# Shaping a nanobody against a bacterial peroxiredoxin

The target is a bacterial peroxiredoxin: MKKTLGIYVTSDRHLEQLMLLCKAARKKDVAVKVFFTHEGTRLCTDLQLKELAGMVDVALCKVGFESLKLDESESVLDSKAYSSQSWHAEMIYDCDRYLTF

The starting nanobody, numbered sequentially along its chain: QVQLVESGGGSVQAGGSLRLSCAASGNTSGTHLMGWFRQGPGKEREGVASIFIEYGDTYYTDSVKGRFTISQDNAKNTIYLQMNSLKPEDTAMYFCAGLFPEGEEEGAKEYKKYWGRGTQVTVSS

Modelled complex:
């Protein structure tokens, strides 16, 4: 059975490594779900994240985003990227391996 | 390893309340995610509520918002689900699940998934 990788991004310091990991996983037909929380939500204003969102399933924590005083209009992600319980349920239920940055 | 044990299920009439508990034992330290799932008769298992331990962020499925509250007691490594205004549609086996870190804190950390055995909730009309 094909594996699904879950990634929690809590830091804003590892975008390049995150991109490389996601690209490698997609090359091997591994599905990827990425959740940005806390300091990691700062990455959602970086234009490189548009490439990631086209490659893997992404979501971000609204509470974490707002706690950093970030303007929602500066996020490169669709408003649907604010996480839901169904997204988190799929993260827990479907993924076989999980990493955090 | 981590072990999850649910309790607090039972039978109640519509409009009633129940409080579920999920106690985690073992290597439970660090930032992790826990949550409640349920599976009704003839249905697929669905997520109900989740909480990020340490950060405190909570999420709820739409059908339970305003009625259910997930909470934590970190001293006891336990999460709770307070279920108010129960409806027959809430009848299900309720499972606790969690993602807990494995290994050292150097670099990227891997997490493992754990499930409890479930506790039955039955709501009669």

Every structure and outcome here comes from computed predictions, not from measurement.

## The CDR2 loop

The binder's D57, in CDR2, only grazes target T37, H38, C61 and V63. Is D57Y predicted to be good or bad for binding?

Good, and this variant becomes the parent sequence, the best design so far and the basis for further mutations. Y57 hydrogen-bonds to target H38 and packs against H38, C61 and V63, while binder H32 gains contact with target T100. The ring probably fills a surface that the short, charged aspartate leaves uncovered.

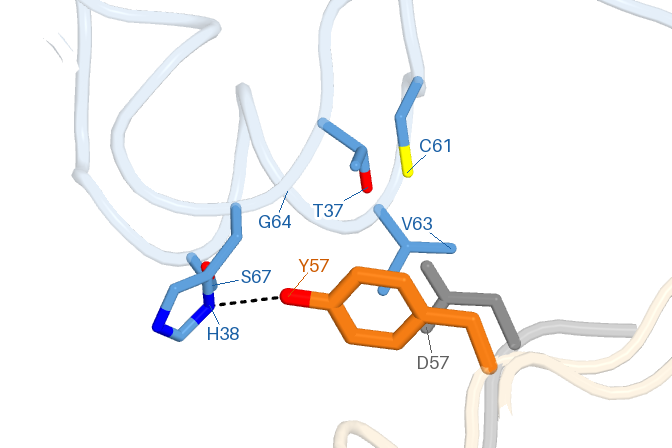
D57Y near target H38, C61 and V63, with the old side chain gray, the new one orange and the target blue. Only one of the repeated predictions is pictured each time, with dashes for its possible hydrogen bonds; the description keeps to bonds found in a majority of the models.

Binder Y57 now lies against target H38, C61 and V63. In your opinion, does Y57L push the predicted affinity up or down?

Down, so tyrosine stays. The model cannot place this variant with confidence. Leucine lacks both the flat ring and the hydroxyl, which suggests that hydrophobicity alone is not enough here.

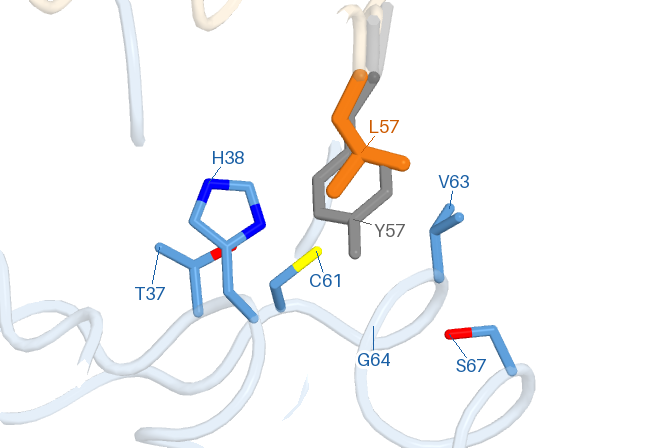
Y57L with target T37, H38, C61 and V63.

## The CDR3 and CDR2 contacts

Binder G107, in CDR3, just brushes target T100. Is the G107F variant expected to retain less affinity than the parent sequence?

No, it retains about the same, and glycine is kept. F107 reaches target H14, Q17 and F101, but binder S50 loses its hydrogen bond to target Q85, and binder F52 leaves target Y8 and F35. The gains and losses may cancel.

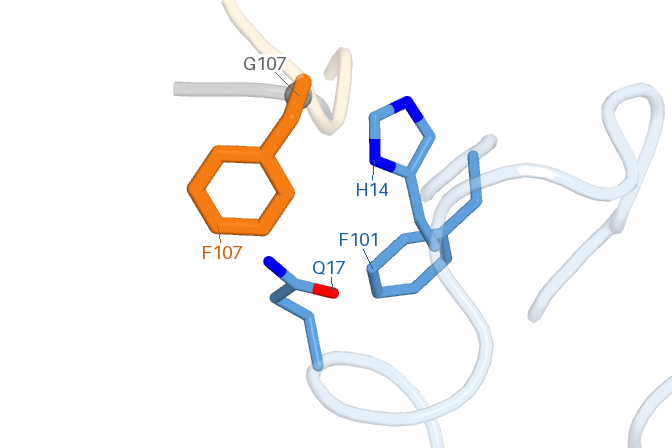
G107F with target H14, Q17 and F101.

In CDR2, F52 rests on target Y8, F35 and H88, and Y57 hydrogen-bonds to target H38. Are F52Y and Y57F together good or bad for modelled binding?

Bad, and both are dropped. No reliable pose emerges. A hydroxyl added at 52 may crowd an aromatic patch, or its removal at 57 may cost the hydrogen bond; this step cannot separate the two.

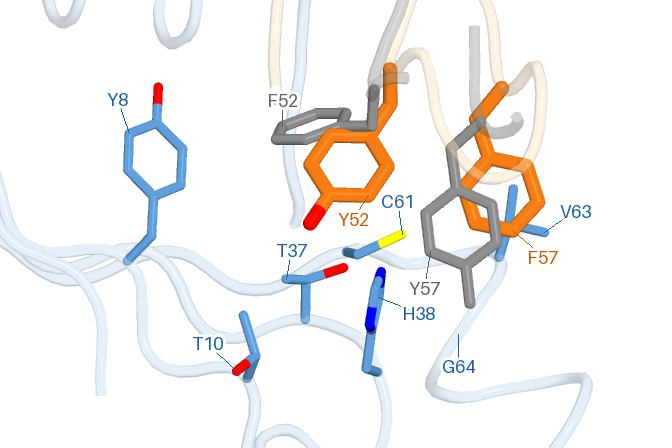
F52Y and Y57F with target Y8, H38, C61 and V63.

Binder K113, in CDR3, hydrogen-bonds to the target backbone at I92, Y93 and C95 and leans on I92 and Y98. Would you say K113R moves the computed affinity up or down?

Neither, it seems, so lysine remains. Arginine keeps the packing and the bonds to I92 and Y93, though not to C95. Either positive side chain can apparently satisfy the carbonyls at the end of this helix.

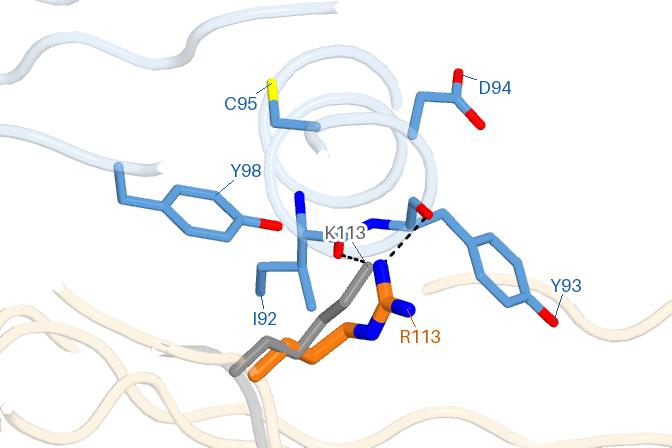
K113R with target I92, Y93, C95 and Y98.

Binder F52 covers target Y8, F35 and H88, and Y57 covers target H38, C61 and V63. With F52M and Y57L, does the nanobody retain less predicted affinity?

Yes, far less, and neither is kept. The binding pose is uncertain. Y57L is already harmful alone, and the larger drop suggests that flexible methionine is also a poor substitute for the ring at 52.

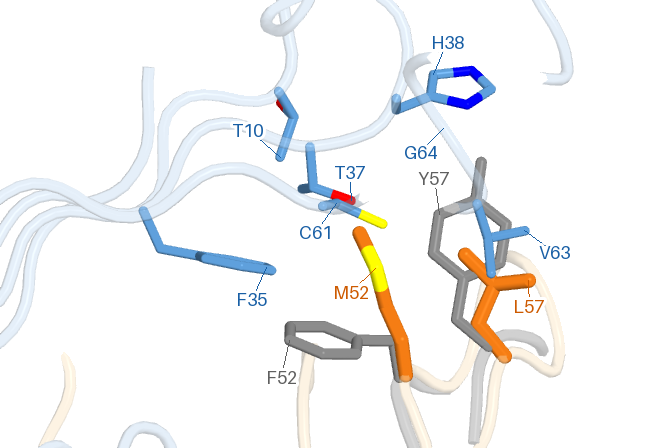
F52M and Y57L overlaid on the parent's pose, with target F35, H38, C61 and V63.

## Contacts across the three loops

Binder L33, in CDR1, touches target Y8 and I92, while K109, in CDR3, pairs its backbone with that of target T100. Good or bad for predicted binding: L33T with K109L?

Neither good nor bad, and the parent sequence stands. T33 only skims target Y8 and H88, whereas L109 keeps the backbone bond and adds packing on T100. Binder S50 also gains a hydrogen bond to target H88. The mutations may offset each other, or each may matter little.

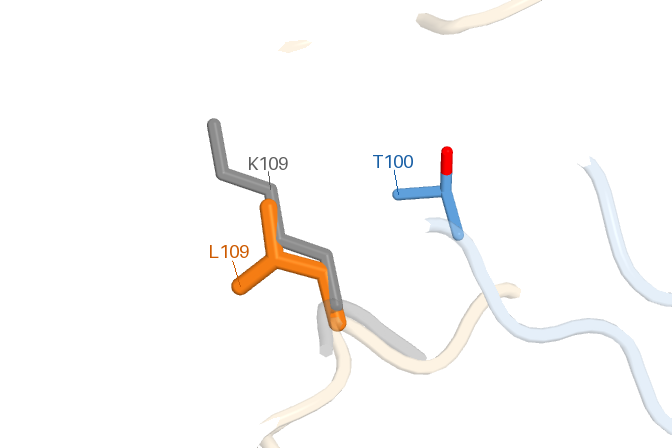
K109L beside target T100.

In CDR2, S50 hydrogen-bonds to target Q85, and Y57 to target H38. Do you expect S50Q with Y57L to raise or lower the modelled affinity?

They lower it sharply and are discarded. The model finds no convincing placement. The loss exceeds that of Y57L alone, so glutamine may be too long for the space serine occupies.

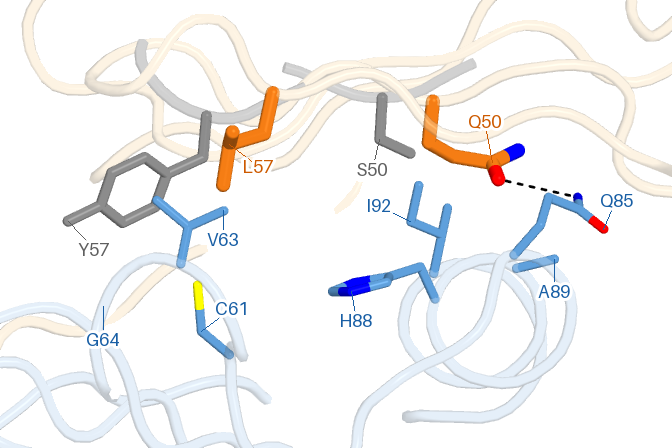
S50Q and Y57L with target C61, V63, Q85 and H88.

Binder F52 sits on target Y8, F35 and H88, while G107 hardly meets target T100. Does the variant with F52V and G107T retain less computed affinity than the parent sequence?

Yes, it retains less and is set aside. Its pose is unresolved. Valine may be too small to replace the ring, and since position 107 tolerates phenylalanine, suspicion leans toward F52V, though neither mutation is tested alone.

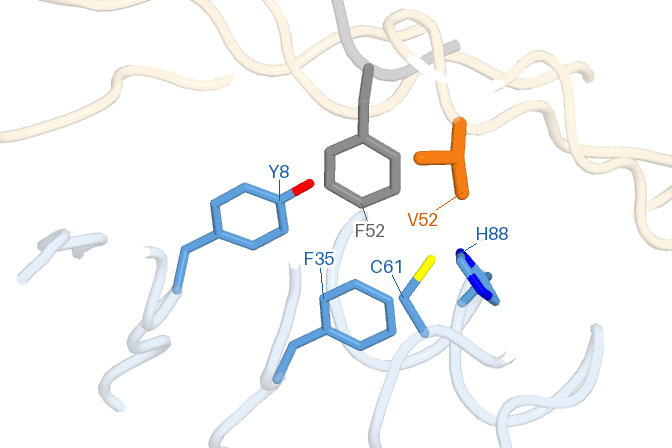
F52V with target Y8, F35, C61 and H88.

Binder S50 bonds to target Q85, and K113 to the target backbone at I92, Y93 and C95. Is S50E with K113Y predicted to be good or bad for binding?

Very bad, so both original residues stay. The model offers no trustworthy complex. Glutamate may force bulk and charge into a tight space, while tyrosine removes the positive charge facing the carbonyls. Either could be responsible.

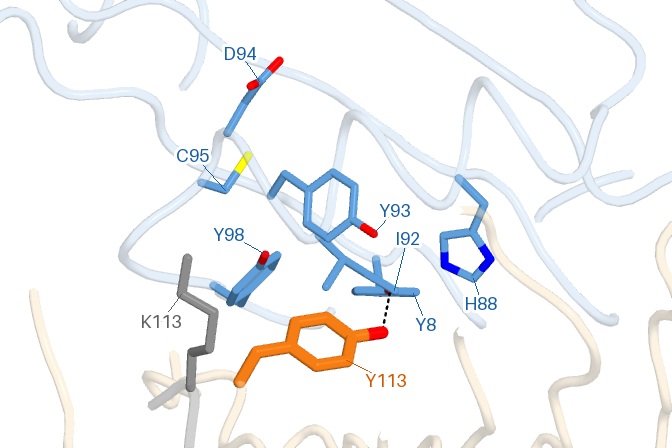
K113Y with target I92, Y93, C95 and Y98.

## The surface around target Y8

The binder's L99, in CDR3, nestles against target Y8 and Y98. What is your view: does L99I send the predicted affinity up or down?

In neither direction, it seems, and leucine is retained. Isoleucine meets the same tyrosines, probably because it is similarly sized and nonpolar. Contacts shift elsewhere, including loss of the bond from binder Y57 to target H38, so that bond may not be essential.

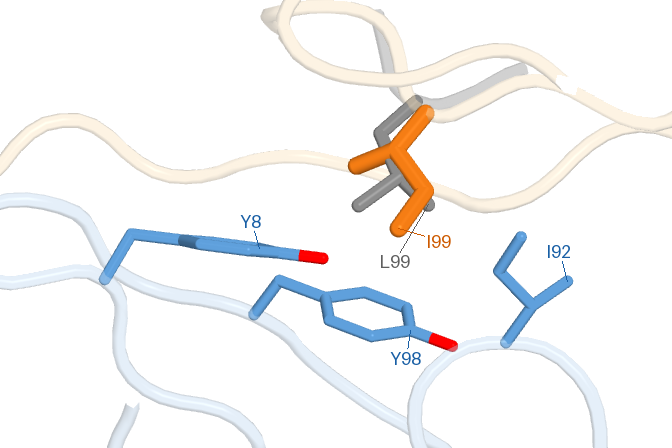
L99I with target Y8, I92 and Y98.

Binder Y57 hydrogen-bonds to target H38, and binder L99 touches target Y8 and Y98. Is the variant with Y57F and L99M expected to retain less affinity?

Yes, much less, and it goes no further. No dependable pose is found. Both variants containing Y57F fare poorly, hinting that the hydroxyl helps, but each has a second mutation, and methionine may fit badly at 99.

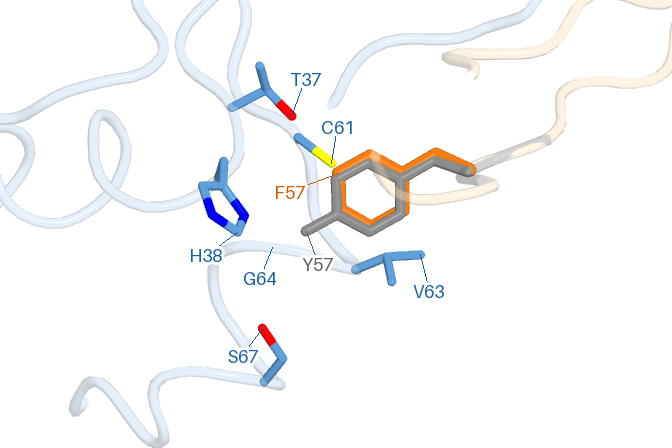
Y57F overlaid on the parent's pose, with target H38, C61, V63 and S67.

Binder H32, in CDR1, contacts target Y8 and T100. Is H32L good or bad for computed binding?

Good, and it joins the parent sequence. Leucine touches the same residues, and a nonpolar side chain may suit the face of Y8 better than histidine does. Elsewhere, binder R45 gains a salt bridge to target D94, and binder Y59 takes over from Y57 against target C61.

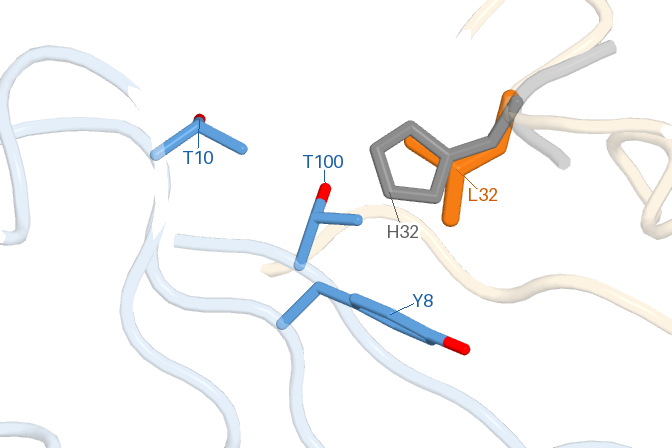
H32L with target Y8, T10 and T100.

## The CDR loops at the target's helices and strands

Binder Y59, in CDR2, lies across target C61, V63 and Q85. Would you guess that Y59D pushes the modelled affinity up or down?

Up, and it is carried forward. D59 makes only glancing contact with target S83, S84 and Q85, and the R45 salt bridge disappears, so the contacts do not readily explain the gain. Removing the ring may let binder Y57 settle, as it now hydrogen-bonds to target S67.

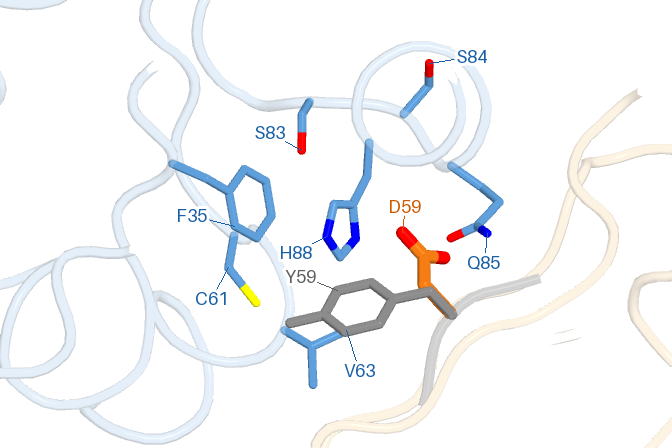
Y59D with target C61, V63, S84 and Q85.

Binder L32 presses on target Y8 and T100. Does the L32G variant retain less predicted affinity than the parent sequence?

Yes, far less, so leucine stays. Glycine makes no stable contact with the target, and binder Y57 loses its bond to target S67. Histidine and leucine both cover Y8, whereas glycine likely leaves a gap and loosens CDR1.

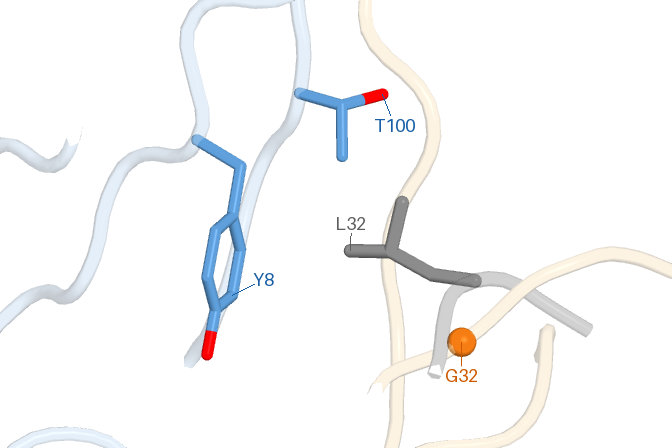
L32G with target Y8 and T100.

In CDR3, Y111 pairs its backbone with target Y98 and touches target T100, while K113 bonds to the target backbone at I92, Y93 and C95. Are Y111L and K113R together good or bad for predicted binding?

Good, and both are adopted. L111 keeps the backbone pairing and packs along target Y98, L99 and T100. R113 keeps lysine's backbone bonds and adds a hydrogen bond to target Y98, while binder L32 loses touch with target T100. K113R alone made little difference in an earlier parent sequence, so leucine's fit on the strand may matter, but Y111L is never tested separately.

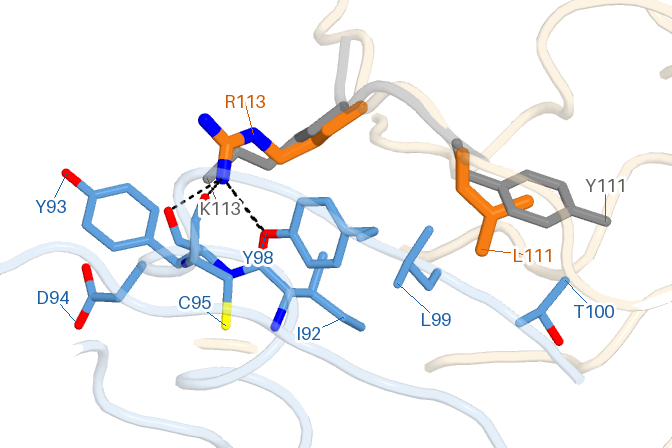
Y111L and K113R with target I92, Y93, C95, Y98, L99 and T100.

## What this target wants from a binder

The best design overall carries H32L, D57Y, Y59D, Y111L and K113R, and is predicted to bind far better than the start, with a confidently modelled interface.

Its sequence is: QVQLVESGGGSVQAGGSLRLSCAASGNTSGTLLMGWFRQGPGKEREGVASIFIEYGYTDYTDSVKGRFTISQDNAKNTIYLQMNSLKPEDTAMYFCAGLFPEGEEEGAKELKRYWGRGTQVTVSS

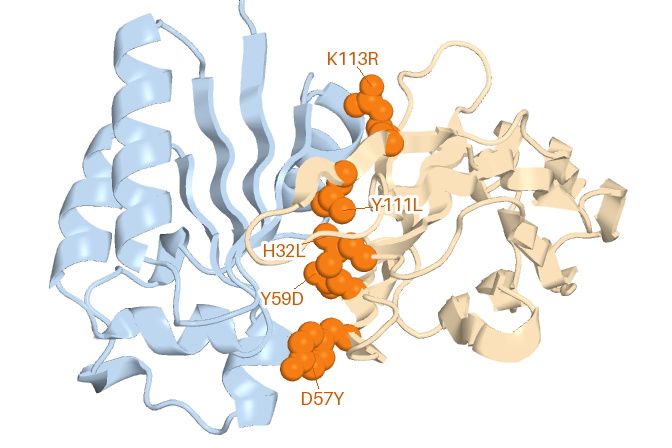
The whole final complex, with the target pale blue, the binder pale orange and side chains that differ from the start as orange spheres.

The predictions favor nonpolar cover over target Y8, supplied by binder L32, F52 and leucine or isoleucine at 99. They favor tyrosine at binder position 57, against target H38, V63 and S67, with aspartate rather than tyrosine at 59 and a small serine at 50 facing target Q85.

In CDR3, the favored design pairs the backbones of 109 and 111 with target T100 and Y98, and combines L111 with a positive R113 at the target's I92 to C95 carbonyls.

The clearest things to avoid are glycine at 32 and leucine or aspartate at 57. Replacing F52, enlarging S50 or putting tyrosine at 113 also looks unfavorable, although that evidence comes only from paired mutations. Extra contacts, such as those of F107, need not improve predicted binding.